Antibody Fv substitutions against acetolactate synthase small subunit

The target was acetolactate synthase small subunit: MQQQTHDNVILELTVRNHPGVMTHVCGLFARRAFNVEGILCLPIQDSDKSRIWLLVNDDQRLEQMISQIDKLEDVVKVARNQSDPSMFNKITVFFE

Starting Fv, numbered sequentially along each chain: VH: QVQLQESGAGLVKPSETLSLTCGVAGGSISGYDWSWIRQPPGKGLEWIGEIRSLGTTNYNPSLKSRVTISVDTSKSQFSLKLSSVTAADTAVYYCARLPEHKSDSSEGGYWGQGTLVTVSS VL: DIQMTQSPSILSASVGDRVTITCRASQSILKYLAWYQQKPGKAPTLVIYDASKLASGVPSRFSGTESGTEFTLTISSLQPDDFATYYCQQYFSTPFTFGQGTKLEIK

Structure prediction before any mutation:
Amino acid sequence: MQQQTHDNVILELTVRNHPGVMTHVCGLFARRAFNVEGILCLPIQDSDKSRIWLLVNDDQRLEQMISQIDKLEDVVKVARNQSDPSMFNKITVFFE
Amino acid sequence: QVQLQESGAGLVKPSETLSLTCGVAGGSISGYDWSWIRQPPGKGLEWIGEIRSLGTTNYNPSLKSRVTISVDTSKSQFSLKLSSVTAADTAVYYCARLPEHKSDSSEGGYWGQGTLVTVSS
Amino acid sequence: DIQMTQSPSILSASVGDRVTITCRASQSILKYLAWYQQKPGKAPTLVIYDASKLASGVPSRFSGTESGTEFTLTISSLQPDDFATYYCQQYFSTPFTFGQGTKLEIK
């Protein structure tokens, strides 16, 4: 079965680089049975923050999920569609 | 206090490239997102694009094919190039660090003074 | 793209009046909304960020509120310095977009 990337959305988070932030973000999705198809976290240079990219399906629940993520104390920003939609495909090709 | 200053030619010929530089003083250029915004005389504001703290860029789709934004951290500067200009590109150009969600109140909403760029033969 | 629809386009008022300016987003932007004040020949200056937070140095007569996708800037008692053009701007999703502006004029 082939997954089409244009049916997916990339959520981009800026977070304070604190222990447990990844667990809190992923836990929100898990508790609601909302699958995360890909995840990348990188530190922001010269900052106490990190960037998280989440590849998720464009599900009817997504707006509620974004609102819940934004309420997390360590989540500074949540953005939709600010990243190259093919970034996860490019990462896959790089490692293959 | 962060201070931004635009510089570059104020007159550009049609079909040529508009080129501006923004100097950033009073703070680090690293770790932040930086924007270019323009305002045609007597009209509203249009976001041109940004260069992000991790080095990627986002451009307004209406301008995307003509826009390049870059940063030179060693000079504490970021730049705008807009190719193939026409009279419709005449505007005041601003550089800015736009507000961020949950930021400290002292750390956002900084704009340069603006520079008029006129596109004329 | 997220459209920001601002109303009214022109607002006439007197010193001491309470005025409101409204901005509506075409889809959810959470609290990622700024209000700017711009005087002729000058750069915009930040008044409100995150929908309701007062920017540094801005008088307490300015306030912002939100309800869903509708955002309101209120000036509780207009001063002469407040006559300017006001813009809302969303910073939730690129391209970042501005409202068309509201010119606040002396009556």

All structures and outcomes here were computed rather than measured.

1. With R to E at heavy position 52 in place, predicted binding rose. In CDR-H2, the arginine had formed a salt bridge with target E12 but sat close to the positive target R51. Glutamate paired with that arginine instead, which probably helped by turning repulsion into attraction. The pose shifted, costing heavy S53 its hydrogen bond to target R51, and this variant became the current lead.

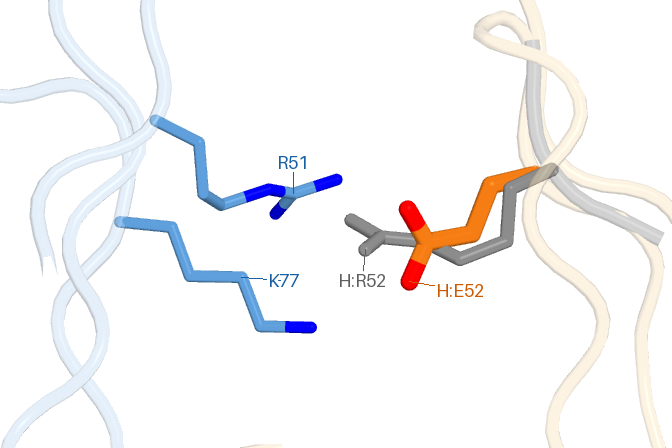
R to E at heavy 52 with target R51 and K77, showing the old side chain in gray, the new in orange and target residues in blue. Throughout, dashed lines are the polar contacts of just the one model drawn; some don't hold up in repeat predictions, and the text doesn't count them.

2. As for N to R at heavy 58, H to A at heavy 101 and K to R at heavy 102, this variant was predicted to bind far more loosely. In CDR-H3, heavy H101 had rested against target K77, while heavy K102 hydrogen-bonded to the backbone of target D70, L72 and V75. No reliable pose emerged, and no single substitution could be blamed.

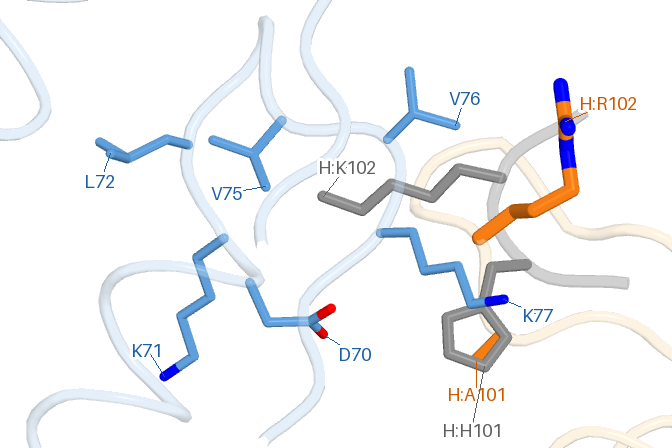
H to A at heavy 101 and K to R at heavy 102, with target D70, V76 and K77.

3. Combining L to V at heavy 54, H to F at heavy 101 and S to G at light 28 strongly disfavored modelled binding. Valine may have fallen short of target I44, which the leucine had reached, and phenylalanine removed histidine's polarity beside target K77. Light S28 had only grazed target E63. The new contacts were uncertain.

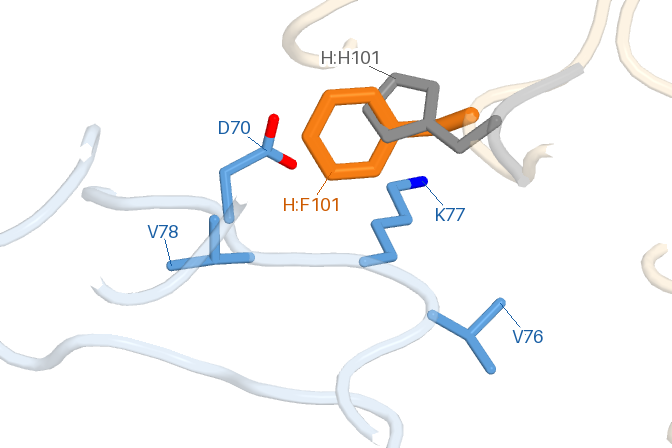
H to F at heavy 101, with target D70, V76 and K77.

4. With L to F at heavy 54, K to Y at heavy 102 and L to N at light 30, expected binding fell sharply. The variant gave up the lysine's backbone-binding amine and the leucines lying against target I44, S67 and D70. Any of these losses could have mattered, and the complex could not be modelled confidently.

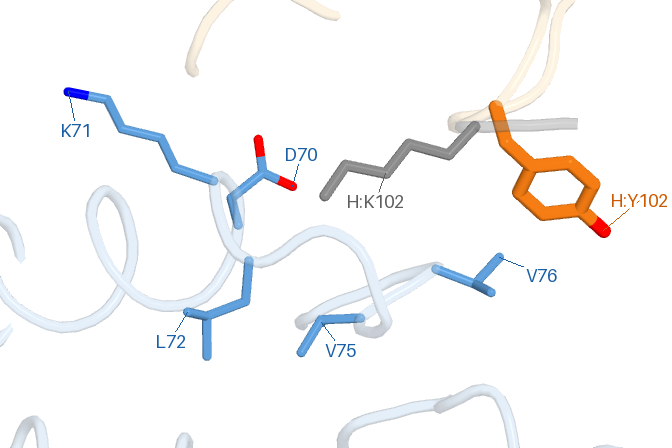
K to Y at heavy 102, with target D70, L72 and V75.

5. For H to Y at heavy 101 alone, the prediction was much looser binding. Histidine had packed against target K77, whereas the tyrosine variant had no dependable placement. The larger ring may have fitted poorly in the loop as it then stood.

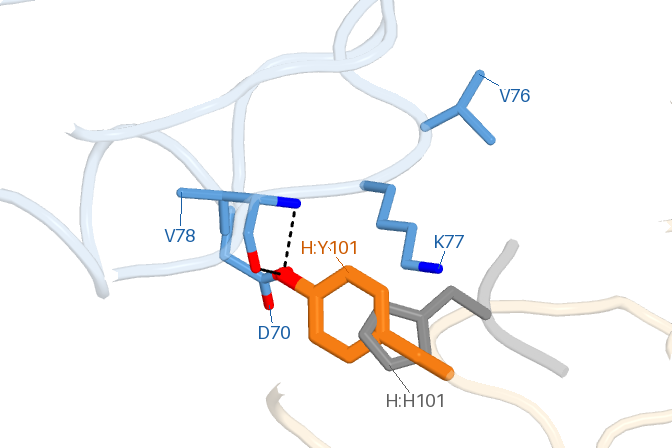
H to Y at heavy 101, with target D70, V76 and K77.

6. Y to K at light 32, in CDR-L1, strongly disfavored predicted binding. Tyrosine had both hydrogen-bonded to and leaned on target D70. Lysine might seem a natural partner for aspartate, but it gave no credible pose, suggesting that charge could not replace the ring and its hydroxyl.

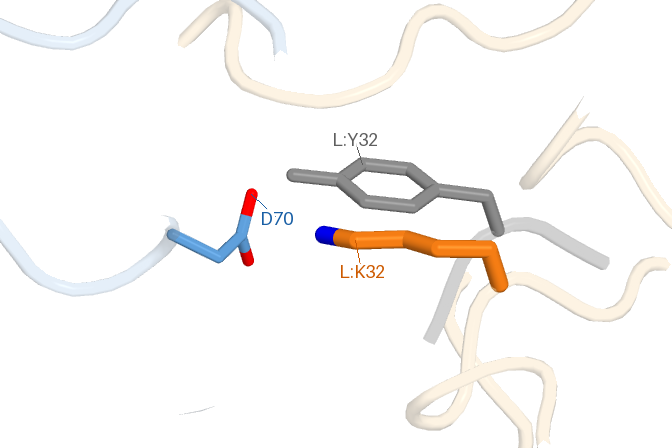
Y to K at light 32, with target D70.

7. With F to W at light 92 in place, computed binding fell. This CDR-L3 phenylalanine had made a hydrophobic contact with target I66. The bulkier indole may not have fitted there, though its placement was too uncertain to tell.

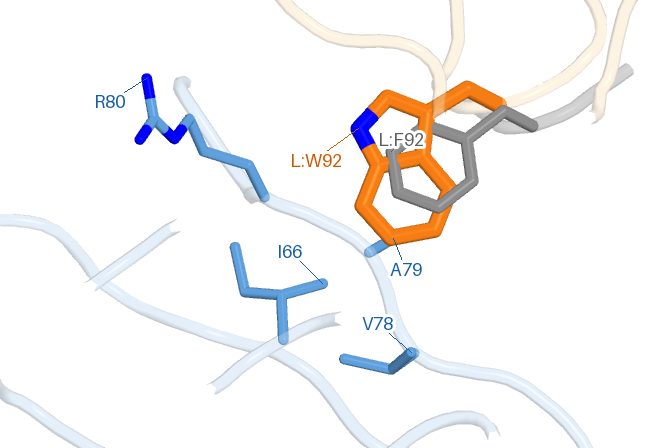
F to W at light 92, with target I66, V78 and R80.

8. Regarding H to R at heavy 101, the variant was expected to bind far more loosely. A long cation replaced the ring beside target K77, so repulsion was a plausible cause, although there was no trustworthy pose to check.

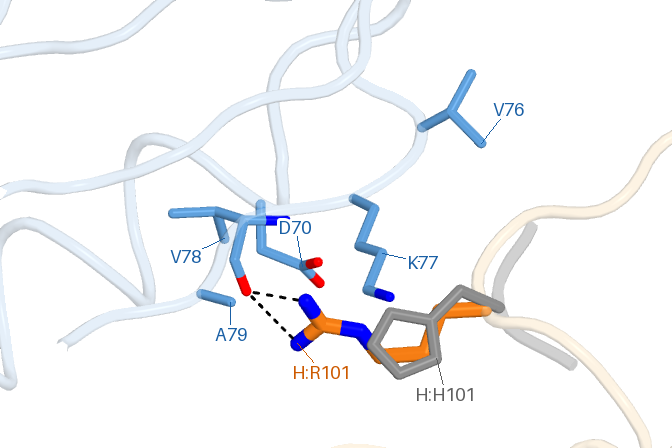
H to R at heavy 101, with target D70, V76 and K77.

9. Together, P to A at heavy 99, H to Y at heavy 101 and D to E at heavy 104 favored predicted binding. The longer glutamate formed a salt bridge with target R16, where aspartate had lacked a steady partner. Tyrosine only brushed target V76 and K77, and heavy 99 made no lasting contact either way. The pose shifted, and heavy D33 paired with target R51. Since tyrosine alone had hurt, the new bridge or a loop freed of proline may have compensated. All three substitutions entered the current lead.

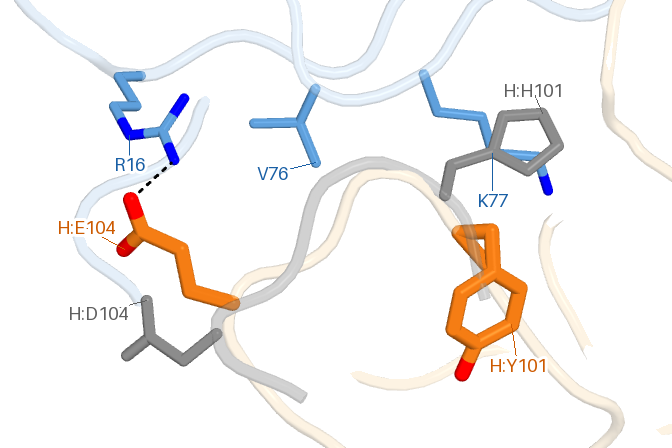
H to Y at heavy 101 and D to E at heavy 104, with target R16, V76 and K77.

10. With S to K at light 28, Y to K at light 32 and T to E at light 94, modelled binding dropped steeply. The serine and threonine had been marginal contacts, but the tyrosine had hydrogen-bonded to target D70 and the backbone of target V78. No pose was convincing, and variant 6 made losing tyrosine the likeliest cause.

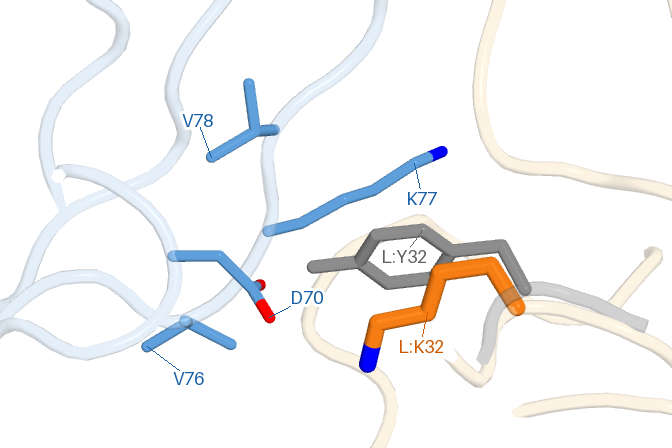
Y to K at light 32, with target D70, K77 and V78.

11. As for K to R at heavy 102 alone, the variant was predicted to bind more tightly. Lysine had formed a salt bridge with target D70. Arginine instead lay against target I44, D46 and S47 and hydrogen-bonded to the backbone of target Q45 and D46, which plausibly suited its broad guanidinium group. Light Y91 also engaged target K77. This became the current lead.

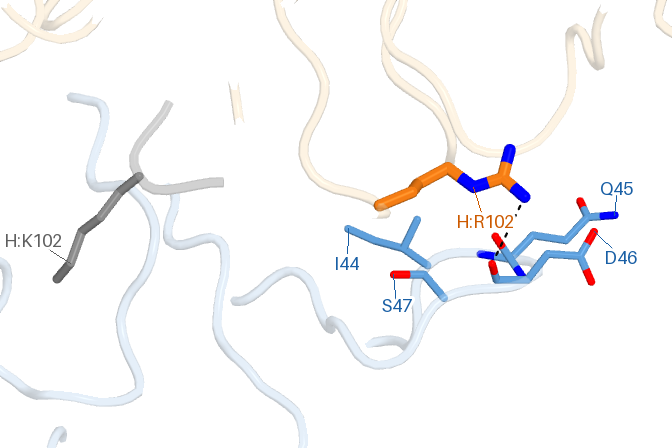
K to R at heavy 102, with target I44, Q45, D46 and S47.

12. T to F at heavy 56, F to D at light 92 and S to Q at light 93 together weighed heavily against computed binding. Heavy T56 had only skimmed target W53 and M87, while light F92 had covered target I66 and, like light S93, bonded to the backbone of target R80. Placing a charge against isoleucine may have been costly, but the new geometry was unresolved.

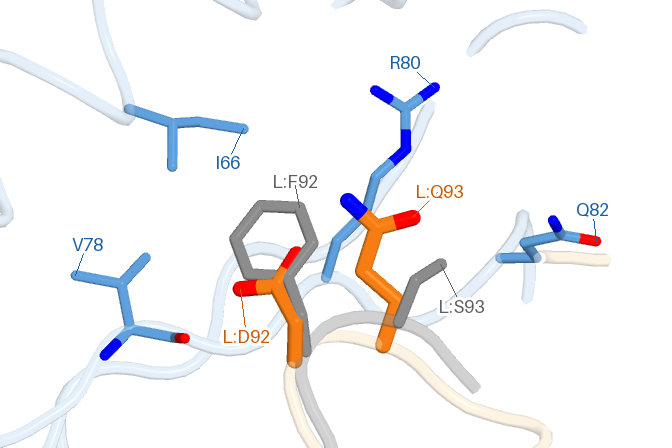
F to D at light 92 and S to Q at light 93, with target I66 and R80.

13. With D to Y at heavy 33, K to R at light 31 and T to N at light 94, predicted binding fell sharply. Heavy 33 traded its salt bridge with target R51 for hydrogen bonds to target E12 and W53. Light 31 kept its bridge to target D70, and light 94 swapped a hydrogen bond from target Q82 to N81. The lost charge pair may have mattered, though the contacts did not clearly explain so large a drop.

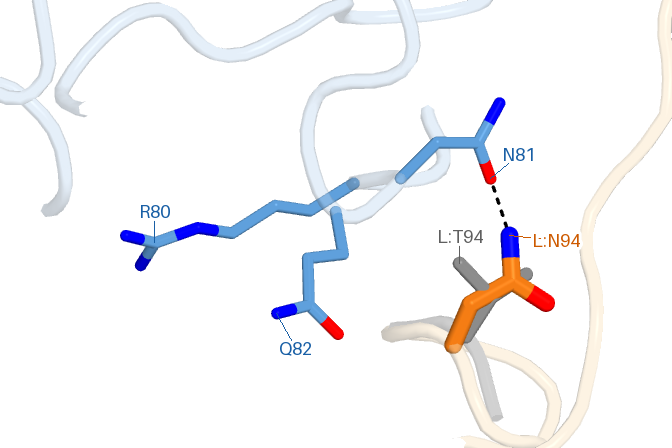
T to N at light 94, with target R80, N81 and Q82.

14. For S to H at heavy 53, T to I at heavy 56 and Y to L at light 32, much looser binding was predicted. Both heavy residues had been peripheral, whereas leucine could not reproduce the light tyrosine's side-chain hydrogen bonding around target D70 and V78. That made light 32 the main suspect, without a reliable pose to confirm it.

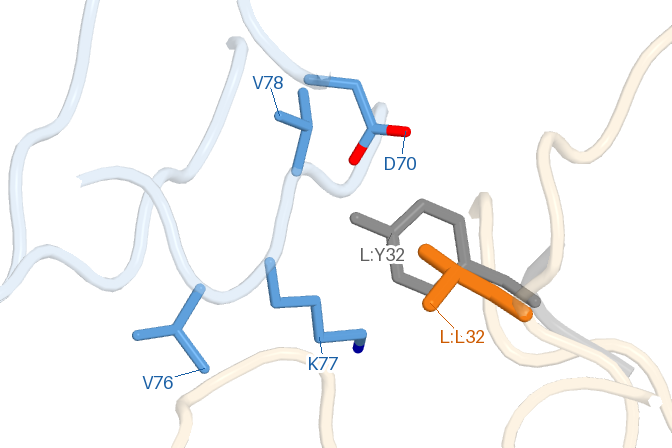
Y to L at light 32, with target D70, K77 and V78.

15. G to S at heavy 31, E to L at heavy 100 and S to G at heavy 103 jointly favored modelled binding. Serine added a hydrogen bond to the backbone of target Q45, while the other two positions made little contact before or after. They may have reshaped CDR-H3, since heavy Y101 now met target K49 and heavy R102 moved from target Q45 and D46 to a salt bridge with target D70. The trio was carried into the current lead.

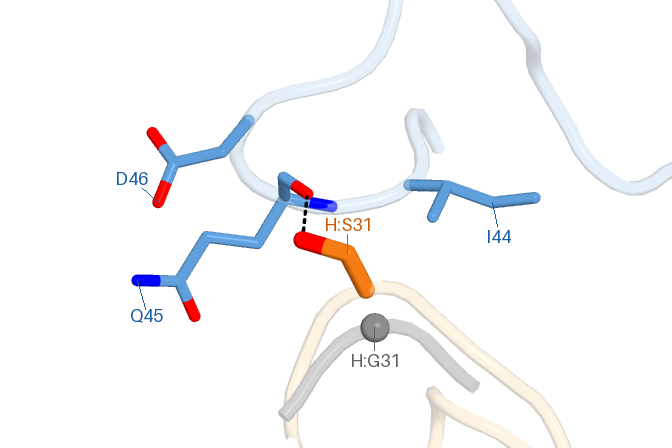
G to S at heavy 31, with target I44, Q45 and D46.

16. With Y to H at heavy 101, R to K at heavy 102 and S to N at light 93, expected binding fell steeply. Tyrosine had touched target T14, K49, V76 and K77 and hydrogen-bonded to target R51, but histidine retained only the valine contact. Lysine preserved the bridge to target D70, while light 93 and 94 lost hydrogen bonds to the backbone of target R80. Either set of losses could have contributed.

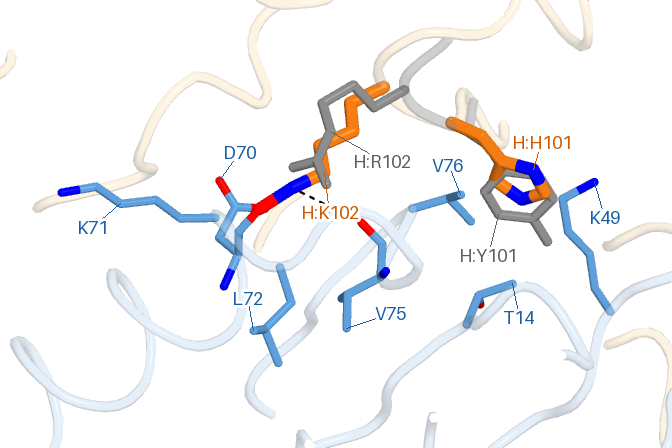
Y to H at heavy 101 and R to K at heavy 102, with target T14, K49, D70 and V76.

17. As for R to K at heavy 102 alone, the variant was predicted to bind much like the current lead, which was retained. Lysine lost hydrogen bonds to the backbone of target L72 and V75 but kept the contacts with target D70 and V76. This pointed to the other two substitutions as the likelier problem in variant 16.

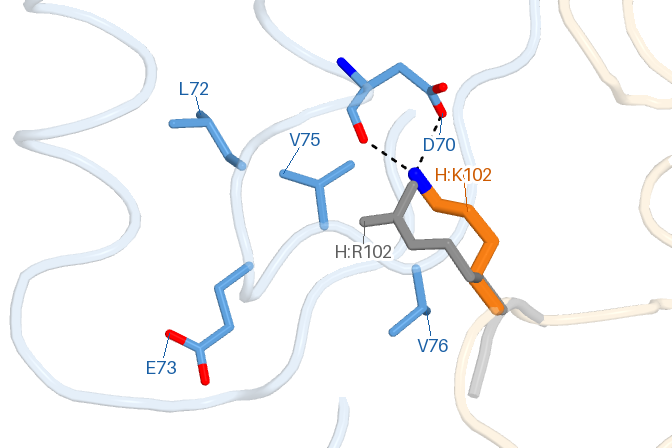
R to K at heavy 102, with target D70, L72, V75 and V76.

The best design overall was variant 15: VH: QVQLQESGAGLVKPSETLSLTCGVAGGSISSYDWSWIRQPPGKGLEWIGEIESLGTTNYNPSLKSRVTISVDTSKSQFSLKLSSVTAADTAVYYCARLALYRGESSEGGYWGQGTLVTVSS VL: DIQMTQSPSILSASVGDRVTITCRASQSILKYLAWYQQKPGKAPTLVIYDASKLASGVPSRFSGTESGTEFTLTISSLQPDDFATYYCQQYFSTPFTFGQGTKLEIK

Its substitutions were all in the heavy chain: G to S at 31, R to E at 52, P to A at 99, E to L at 100, H to Y at 101, K to R at 102, S to G at 103 and D to E at 104. Predicted binding was far better than at the start, with moderate confidence in the modelled interface.

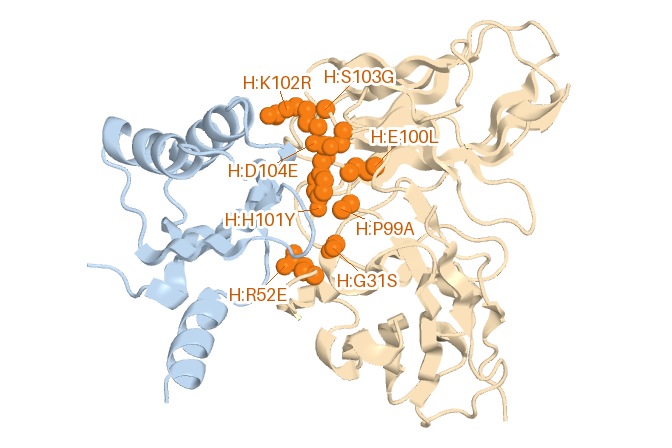
The final complex, with the target pale blue, the binder pale orange and side chains that differ from the start as orange spheres.

Overall, the predictions favored acidic residues at heavy 33 and 52 facing target R51, and glutamate at heavy 104 reaching target R16 and K49. They favored a cation at heavy 102 beside target D70, with arginine and lysine about equal in the final loop. Tyrosine suited heavy 101 only alongside neighboring loop changes. Leucine at heavy 54 packed against target L42, R51 and W53, and serine at heavy 31 bonded to the backbone of target Q45.

On the light chain, the predictions favored keeping Y32 against target D70 and V78, F92 against target I66, and the small polar S93 and T94 along the backbone of target R80. They argued against lysine at light 32 and tryptophan at light 92 and, less directly, against charge at light 92 or losing the acid at heavy 33.